# Variants of an antibody Fv against a Sneathiella DUF3253 protein

The starting design is an antibody Fv that sits across a mostly helical face of a DUF3253 domain-containing protein from Sneathiella. Nothing here has been measured: the structures and all effects on binding are a model's predictions.

Target: MTDARNKSDDEATSPAEEDPVIGYILRAVSSGKDVAPQEIAAAIAADRAKPTAPEDIWRKYMTAVRQQAIHLARQDKLLIIRKGEVADPNDFKGLYKLRKVSSD

Starting design: VH: EVQLVESGGGLVQPGGSLKLSCAASGFTFSDYYMNWVRQAPGKGLEWVARILNKELDYDTYYADSVKDRFTISRDDSKNTAYLQMNNLKTEDTAVYYCARNSYYQLSPLDYWGQGTLVTVSS VL: QTVVTQEPSLTVSPGGTVTLTCGSSTGAVTFVHLPNWVQQKPGQAPRGLIGSTSNRASGTPARFSGSLLGGKAALTLSGVQPEDEAEYYCLLYYRGQRVFGGGTKLTVL

Co-folded model of the target and the binder:
């Protein structure tokens, strides 16, 4: 996990390159369950952080999870859920969960 | 049908070595993380080792009790995970299970093999 | 070092509800510990029931639910069946390590 996860400026021109955080998000929501971003950050840390890292190292992935969730939601590939309702990915605050887009 | 089949257990003297195999079928093995878990006779479960998939560079993790003596590995072309056990001790006597992680640590250790018995005794 | 503590045994009547708990010597159990629940029936290999606190494995009956409760991981069985008689292990993640609890023997009478 490097700065590559923050590619908003390139998203329209570089579809072949994908931030690994996107994979974690899409896999996490694939069951249809609403998933807290903290759970996704913890899963990333469990795979990628060294055993000697601080116990709260998962927090370092929270910004990347949020940024990629917003990116996916803007593309209609993910729903951001606040208080049981679909939120505007361009304007929301506070606690949220992530839900897969319903299959059509 | 998902299946995991362990083999390679047996009787060995302290200080000896064994290599266990876990043959997998019925799923895309290369997508999954693999674990070894052991159970001493009449005792509970003890996690031994984990190996991640190719996407995560096959990174490995070990319980402190086996670190530097055991090596987990995998061969995705053979759908097989391995546990090389060196410098075996009597306290390593157990049934050894392999178990898969459903990928990304959000899923359980869902499927396990039947186990293979390792006995370390003089 | 890290000790994961479970009730040694519990008894429940068929159709009843029981909650098994999983505590940690290091403090409260939270989502970062990725709690798993594993069932083992006598003479059989274990099977995974729940991962990451509440995610059921394929084939896990809906009567099994997982949660975080009072600083512990919890496995709740609602409408217990005779075939649920088994030993249940909690598994927690700690900095690359995974630690099993001692197991809870559930008796269905």
């Amino acid at each position: 996990m490097t700065d590559a996860r923050n590619k908003s400026d390139d998203e329209a021109t570089s579809p072949a390159e994908e931030d690994p955080v996107i994979g974690y998000i899409l896999r996490a929501v694939s069951s249809g369950k609403d998933v807290a971003p903290q759970e996704i950050a913890a899963a990333i840390a469990a795979d990628r952080a060294k055993p000697t890292a601080p116990e709260d190292i998962w927090r370092k992935y929270m910004t990347a999870v949020r940024q990629q969730a917003i990116h996916l939601a803007r593309q209609d590939k993910l729903l951001i859920i606040r208080k049981g309702e679909v939120a505007d990915p361009n304007d929301f605050k506070g606690l949220y969960k992530l839900r897969k887009v319903s299959s059509d | 049908e998902v299946q995991l089949v362990e083999s390679g257990g047996g009787l060995v003297q302290p200080g000896g070595s064994l290599k266990l195999s876990c043959a997998a079928s019925g799923f895309t093995f290369s997508d999954y993380y693999m674990n070894w878990v052991r159970q001493a006779p009449g005792k509970g479960l003890e996690w031994v080792a984990r190996i991640l998939n190719k996407e995560l560079d096959y990174d490995t993790y070990y319980a402190d009790s086996v670190k530097d003596r055991f090596t987990i590995s995998r061969d995705d072309s053979k759908n097989t995970a391995y546990l090389q056990m060196n410098n075996l001790k009597t306290e390593d006597t157990a049934v050894y299970y392999c178990a898969r992680n459903s990928y990304y640590q959000l899923s359980p250790l869902d499927y396990w093999g039947q186990g293979t018995l390792v006995t370390v005794s003089s | 070092q890290t000790v994961v503590t479970q009730e040694p045994s519990l008894t429940v009547s068929p159709g009843g509800t029981v909650t098994l708990t999983c505590g940690s010597s290091t403090g409260a159990v939270t989502f970062v510990h990725l709690p798993n629940w594993v069932q083992q029936k006598p003479g059989q290999a274990p099977r995974g029931l729940i991962g990451s606190t509440s995610n059921r494995a394929s084939g896990t009956p809906a009567r099994f639910s997982g949660s975080l409760l009072g600083g512990k991981a919890a496995l709740t069985l609602s409408g217990v069946q005779p075939e649920d008689e088994a030993e249940y292990y909690c598994l927690l993640y700690y900095r690359g390590q995974r630690v099993f609890g001692g197991g809870t023997k559930l008796t269905v009478l």

Binder residues are marked HC (heavy chain) or LC (light chain) and numbered sequentially along each chain; unmarked residues belong to the target.

In CDR-H3, HC Y103 hydrogen-bonds to R27, HC Y104 lies over G23, Y24 and R27, and HC L106 rests among A28, E39 and A43. HC Y33 hydrogen-bonds to D47, with HC L52 and HC L56 alongside. LC F31 covers Q38, E39, A42 and W58, LC Y93 meets A46, and LC R95 reaches the loop from P51 to E55.

## 1. HC L56N and LC Y94I

HC L56N with LC Y94I reduces predicted binding relative to the start, which remains the running best. HC L56 originally lies against D47 and R48, while LC Y94 has no stable contact. Losing the leucine's nonpolar surface may matter, but this design cannot be placed reliably, so its contacts are unknown.

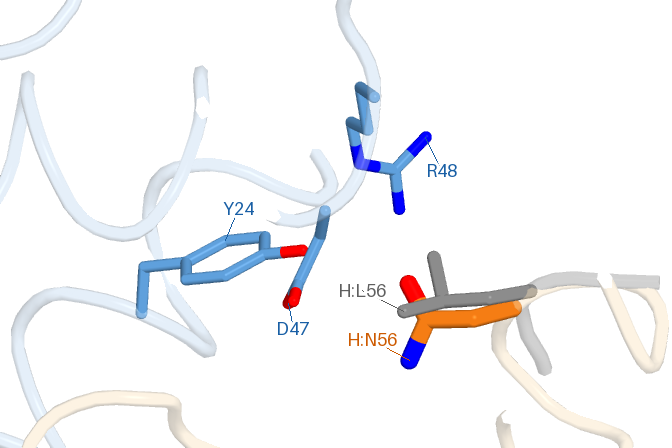
HC L56N, overlaid on the earlier pose, with the old side chain gray, the new one orange and target Y24, D47 and R48 blue. These views use one predicted model apiece and draw its polar contacts as dashes; the text counts only contacts that most of the models share.

## 2. HC S102E/S107Y

Predicted binding is greatly improved by HC S102E/S107Y, which becomes the running best. Neither serine steadily engages the target. Now HC E102 forms a salt bridge with R27 and HC Y107 leans on the same arginine, while HC Y103 lets go of it. Pairing the charge and covering the long side chain plausibly both help, although their shares cannot be separated.

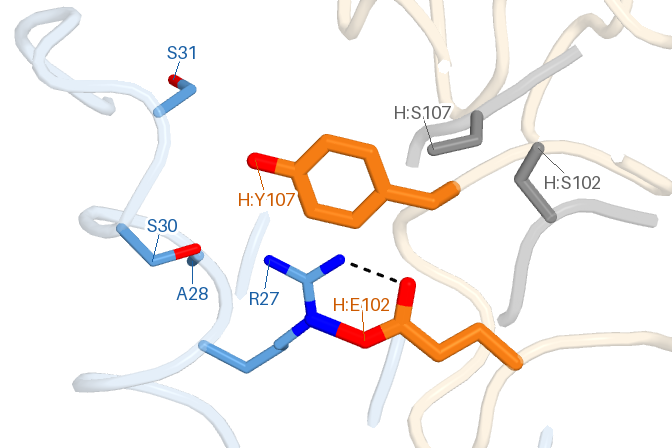
HC S102E/S107Y with target R27, A28, S30 and S31.

## 3. HC Q105R and LC L34D

With HC Q105R and LC L34D, predicted binding is reduced, and neither swap is kept. HC R105 trades the glutamine's contact with D47 for A43, A46 and a hydrogen bond to the A42 backbone. LC D34 loses the leucine's contact with A42. This alanine-rich surface may offer too little to offset stripping water from charged groups.

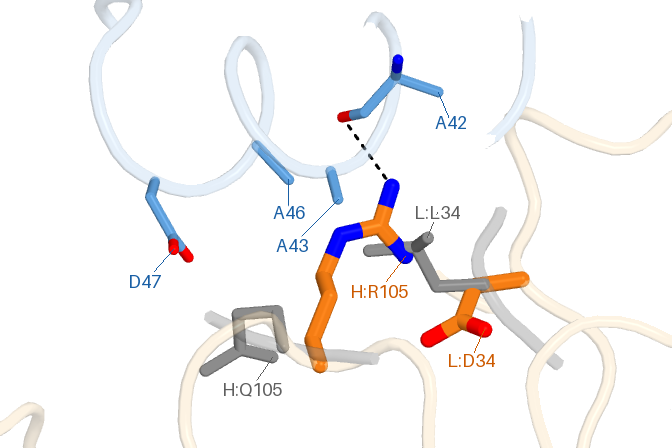
HC Q105R and LC L34D beside target A42, A43, A46 and D47.

## 4. HC D31A/R50K

HC D31A/R50K leaves predicted binding essentially unchanged, so the running best stands. HC position 31 has no lasting contact in either form, and HC K50 gives up only the arginine's glancing touch on A46.

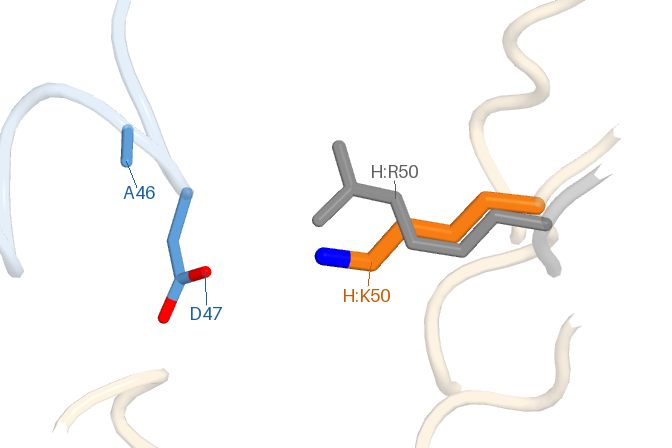
HC R50K near target A46 and D47.

## 5. HC D31E/Y107F

Predicted binding is about the same with HC D31E/Y107F, which is not carried forward. HC E31 stays out of contact, and HC F107 lies against R27 as the tyrosine does, suggesting that the hydroxyl is dispensable.

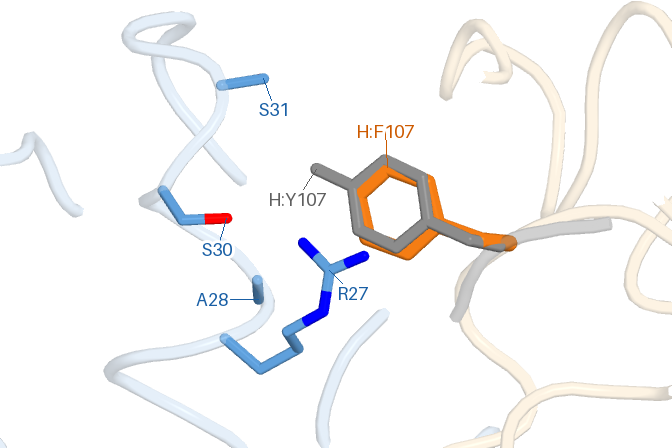
HC Y107F with target R27, A28, S30 and S31.

## 6. HC L106S/Y107M

HC L106S/Y107M greatly improves predicted binding and becomes the running best. HC S106 keeps the leucine's contact with A43 but leaves R27 and A28, while HC M107 takes over the tyrosine's contact with R27. Nearby, HC Q105 gains hydrogen bonds to the A46 backbone and, through its own backbone, to D47. Less bulky, more adaptable side chains may let the loop settle better, though neither swap is isolated.

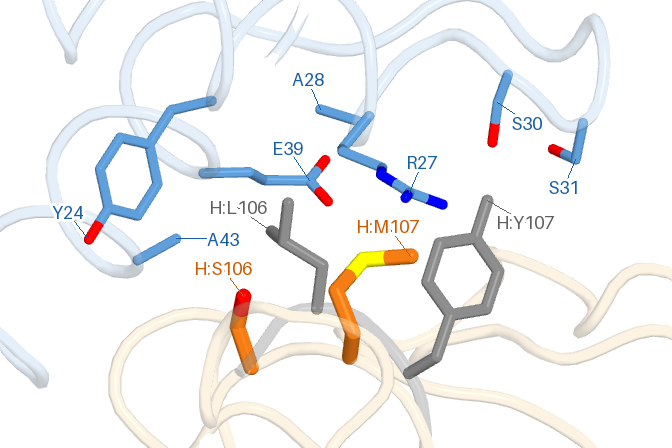
HC L106S/Y107M among target Y24, R27, A28, E39 and A43.

## 7. HC L52K/M107Y

The HC L52K/M107Y design shows reduced predicted binding and is set aside. HC K52 hydrogen-bonds to the backbone of D47, a residue the leucine only grazes. HC Y107 still meets R27, but HC Y104 moves from G23 and R27 toward D47, and HC Q105 loses its bond to A46. The rigid ring may fit less easily than methionine.

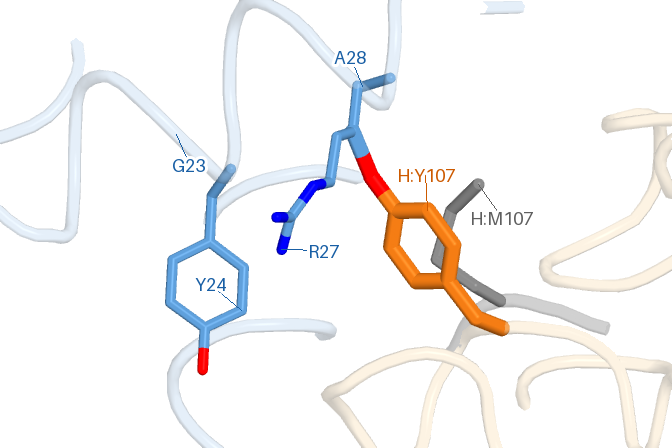
HC M107Y with target G23, Y24, R27 and A28.

## 8. HC L56W/Y104M

HC L56W/Y104M sharply reduces predicted binding and is dropped. In the running best, HC L56 touches R48 and HC Y104 spans G23, Y24 and R27. Crowding by tryptophan or loss of the tyrosine ring could be responsible, but no dependable pose is available to show either.

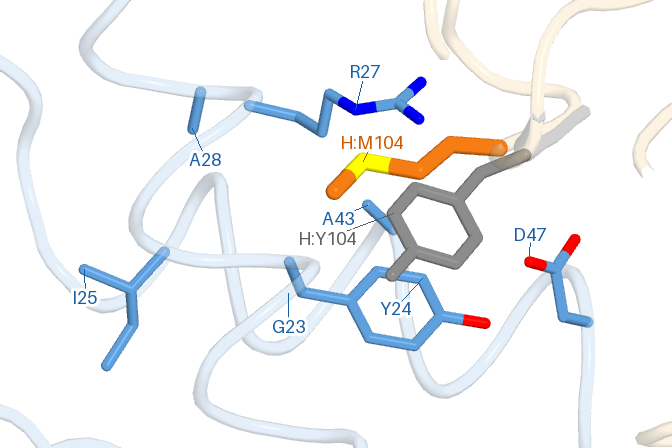
HC Y104M with target residues including G23, Y24, R27 and D47.

## 9. HC Y104F and LC R56T

Combining HC Y104F with LC R56T leaves predicted binding roughly unchanged, and the running best is retained. HC F104 preserves the contacts with G23, Y24 and R27, so the ring appears to matter more than its hydroxyl. LC T56, like the arginine, merely brushes S31.

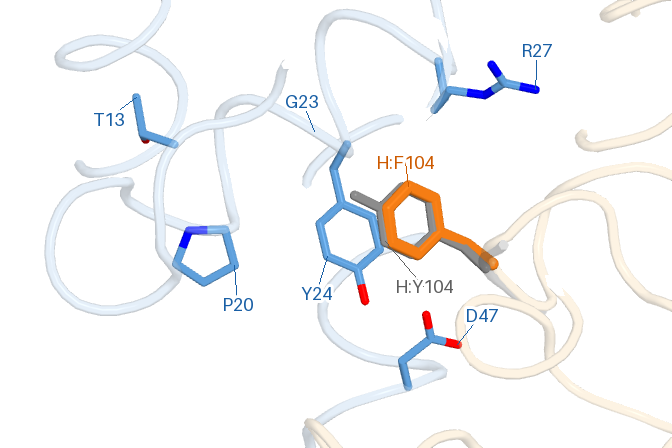
HC Y104F near target P20, G23, Y24 and R27.

## 10. HC Y104E and LC F31W

Predicted binding is greatly reduced by HC Y104E with LC F31W, and both are discarded. HC E104 forms a salt bridge with R27 but leaves G23, and HC M107 loses R27. LC W31 keeps Q38 and E39 but, despite its size, gives up A42 and W58. The added charge pair seems not to repay the lost packing.

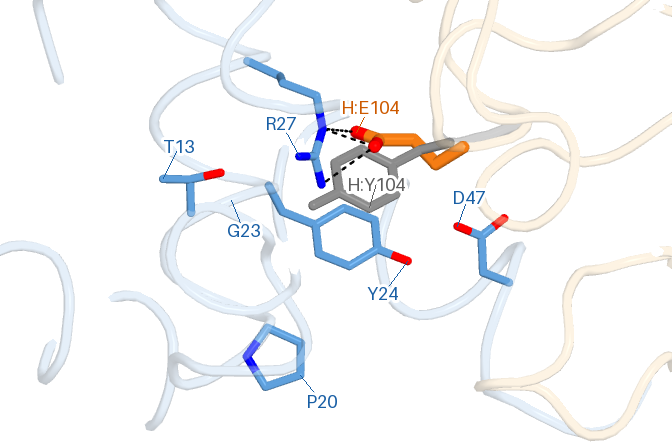
HC Y104E near target P20, G23, Y24 and R27.

## 11. LC S54R/Y93F

LC S54R/Y93F makes little difference to predicted binding and is not adopted. LC R54 reaches K33 and forms a salt bridge with E39, where the serine has no steady partner. LC F93 keeps the tyrosine's contact with A46. The contacts do not explain why the new charge pair brings no net gain.

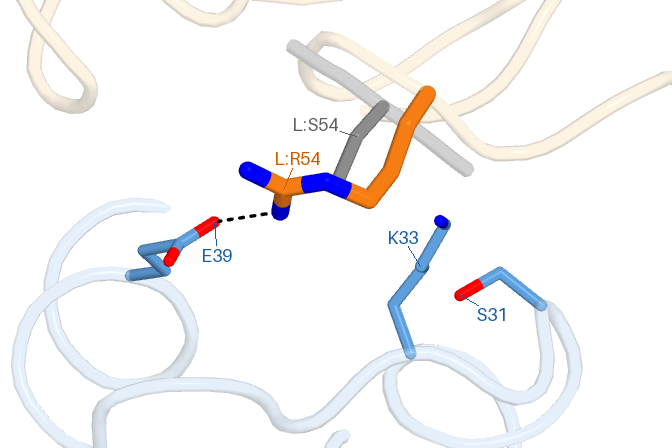
LC S54R with target S31, K33 and E39.

## 12. HC Y33K/S106W

HC Y33K/S106W reduces predicted binding, leaving the running best in place. HC K33 replaces the tyrosine's hydrogen bond and ring contact at D47 with a salt bridge. HC W106 extends beyond A43 to R27, A28, V35 and E39. The pose shifts, and HC Q105 loses its backbone-mediated bonds with A46 and D47. Either the tryptophan's bulk or the missing tyrosine could be the cost.

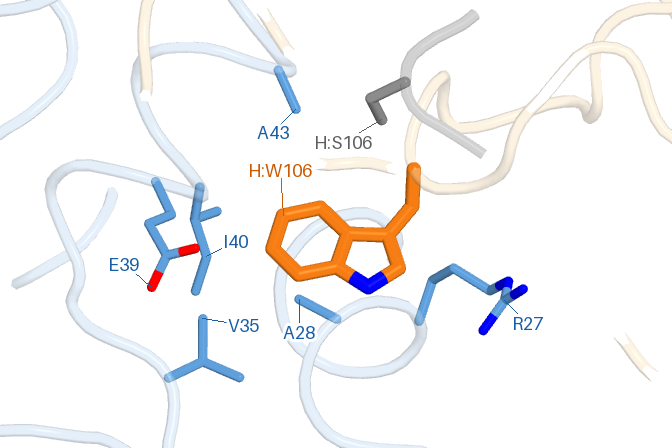
HC S106W among target R27, A28, V35, E39 and A43.

## 13. LC L34R/R95H

With LC L34R/R95H, predicted binding is much reduced, and neither swap is retained. LC R34 leaves A42 for A43 and a salt bridge with E39. LC H95 touches E55 but lacks the arginine's bond to the A53 backbone, perhaps through shorter reach. The disturbance spreads to CDR-H3, where HC S106 loses A43 and HC Q105 loses its backbone-mediated bonds.

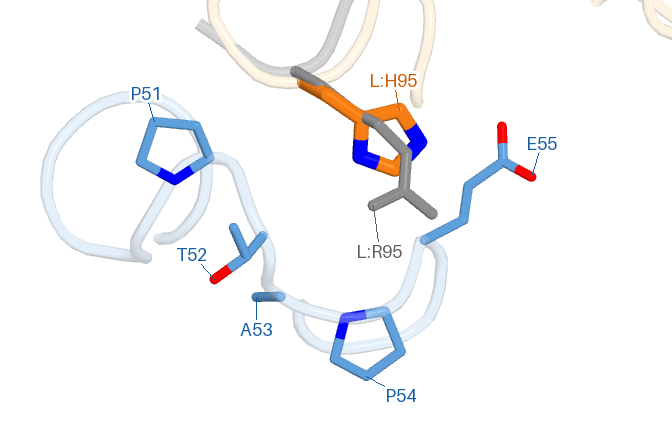
LC R95H beside the target loop from P51 to E55.

## 14. HC E102S and LC Y93D

HC E102S with LC Y93D strongly reduces predicted binding and is set aside. HC S102 only grazes R27, without the salt bridge, and LC D93 loses the ring's contact with A46. Serine cannot balance a positive charge and aspartate is a poor partner for a methyl group, so both may contribute.

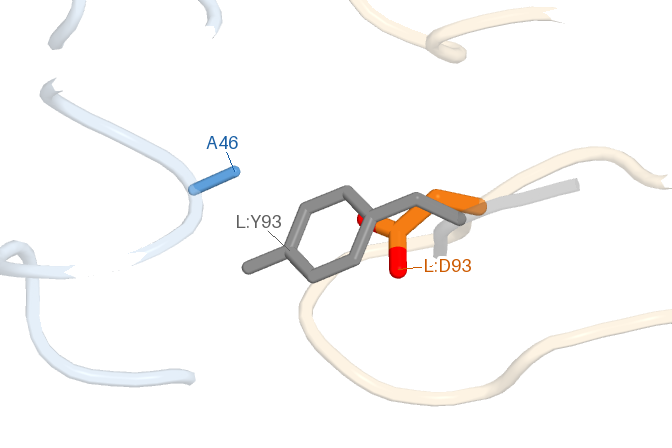
LC Y93D with target A46.

## 15. HC Q105F and LC R95K

A large reduction in predicted binding follows HC Q105F with LC R95K, so the running best stands. HC Q105 hydrogen-bonds to D47 and the A46 backbone, whereas HC F105 only skims Y24 and D47. LC K95 loses the bond to A53 and scarcely reaches P51. Hydrogen-bonding geometry may matter at both sites; positive charge alone does not preserve the loop contact.

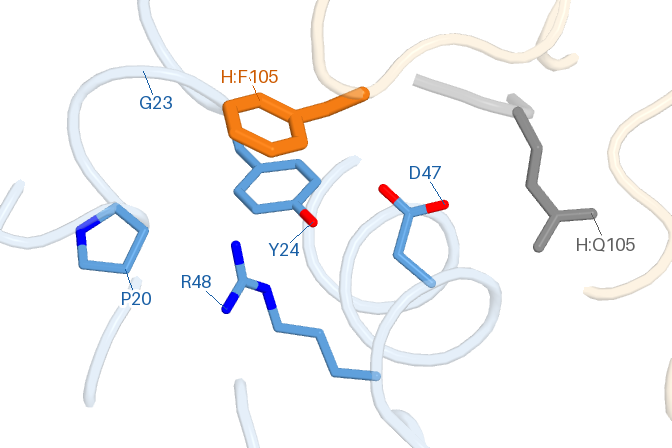
HC Q105F, with the old binder overlaid on the new pose, near target Y24, D47 and R48.

## 16. HC L52K/S106L

HC L52K/S106L improves predicted binding and becomes the running best. HC K52 turns a marginal contact into a hydrogen bond with the D47 backbone, and HC L106 adds Y24, R27 and A28 to the serine's A43. The pose shifts: HC Y103 moves onto G23 and Y24, HC Y104 leaves G23 and R27, and HC Q105 loses its bond to A46.

The same lysine accompanies a loss in design 7, and removing this leucine accompanies a gain in design 6. Each comparison favors the design with HC M107 over that with HC Y107, hinting that methionine is preferred there.

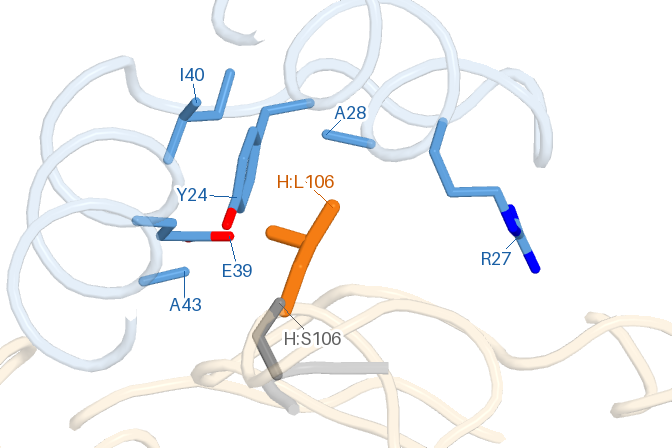
HC S106L among target Y24, R27, A28, E39 and A43.

## 17. HC Y33N and LC F31N

Predicted binding is greatly reduced with HC Y33N and LC F31N, and neither is kept. HC N33 loses the hydrogen bond to D47 and hardly reaches it, while LC N31 retains E39 but not Q38. HC Y103 also leaves G23 and Y24. Asparagine appears too small to replace these rings, despite new contacts from HC K52 and HC D59.

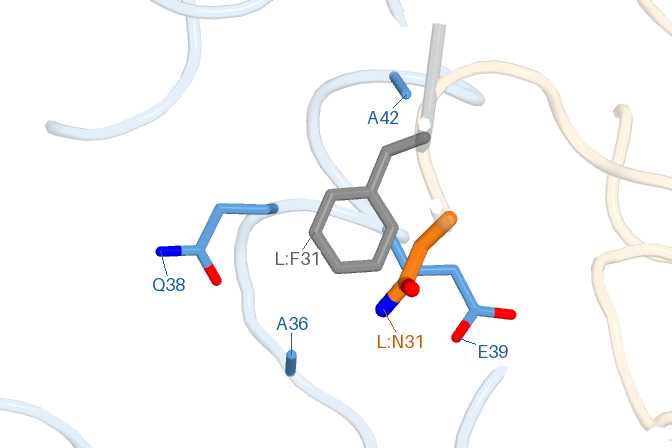
LC F31N with target A36, Q38, E39 and A42.

## 18. LC N55D/R95F

LC N55D/R95F reduces predicted binding sharply and is not carried forward. LC D55 exchanges a hydrogen bond to E39 for a salt bridge with K33. LC F95 rests against P51 and I57, but its ring cannot reproduce the arginine's hydrogen bonds to the backbone of P51, T52 and A53. Those lost bonds, or an added acid near E39, may explain the decline.

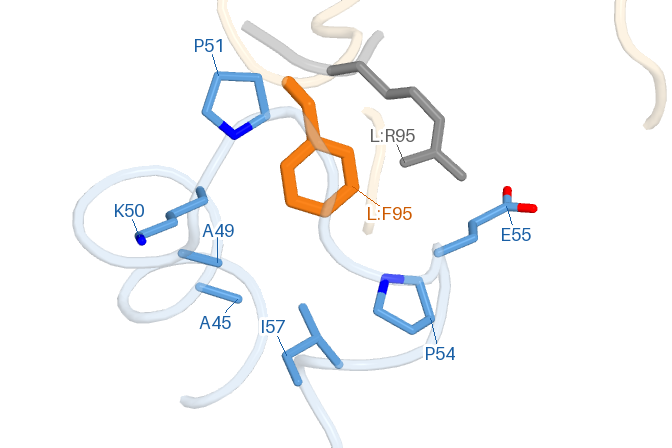
LC R95F near target K50, P51, P54, E55 and I57.

## The best design and what the target favors

Design 16 is the best overall, with a confidently modelled interface and predicted binding greatly improved over the start. Its net changes are HC L52K/S102E/S107M; HC L106 is back to its starting identity and the light chain is unaltered.

Final design: VH: EVQLVESGGGLVQPGGSLKLSCAASGFTFSDYYMNWVRQAPGKGLEWVARIKNKELDYDTYYADSVKDRFTISRDDSKNTAYLQMNNLKTEDTAVYYCARNEYYQLMPLDYWGQGTLVTVSS VL: QTVVTQEPSLTVSPGGTVTLTCGSSTGAVTFVHLPNWVQQKPGQAPRGLIGSTSNRASGTPARFSGSLLGGKAALTLSGVQPEDEAEYYCLLYYRGQRVFGGGTKLTVL

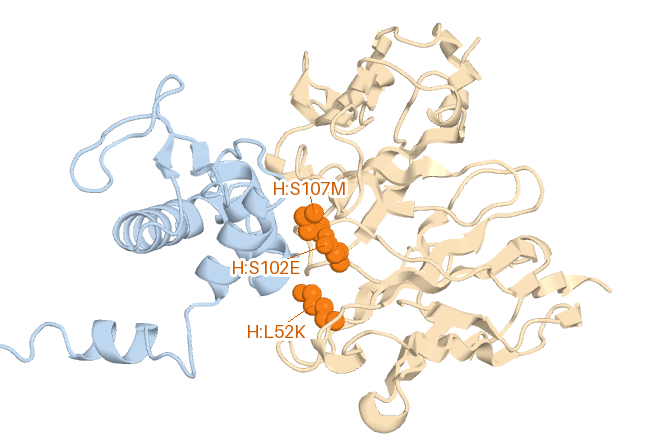
The final complex, with the target pale blue, the binder pale orange and side chains that differ from the start as orange spheres.

The predictions favor surrounding R27 with an acid at HC 102 and a flexible nonpolar side chain, methionine, at HC 107. The neighboring helix surface suits aromatic rings at HC 103 and HC 104, with leucine at HC 106 bridging to A43, although serine is also accommodated there.

Around A46 and D47, they favor hydrogen bonding combined with close packing: tyrosine at HC 33, glutamine at HC 105, leucine at HC 56, an aromatic ring at LC 93 and, in the final setting, lysine at HC 52. Phenylalanine at LC 31 covers Q38 and E39, leucine at LC 34 suits A42 and A43, and neutral polar CDR-L2 residues bond to E39. Arginine at LC 95 holds the backbone from P51 to A53.

Because the swaps come in pairs, these individual preferences are inferences. The predictions argue against placing charges on the alanine-rich patch, exchanging contacting rings for small or charged residues, and replacing HC Q105 or LC R95. A new salt bridge is not expected to help when existing packing or backbone hydrogen bonds are lost along with it.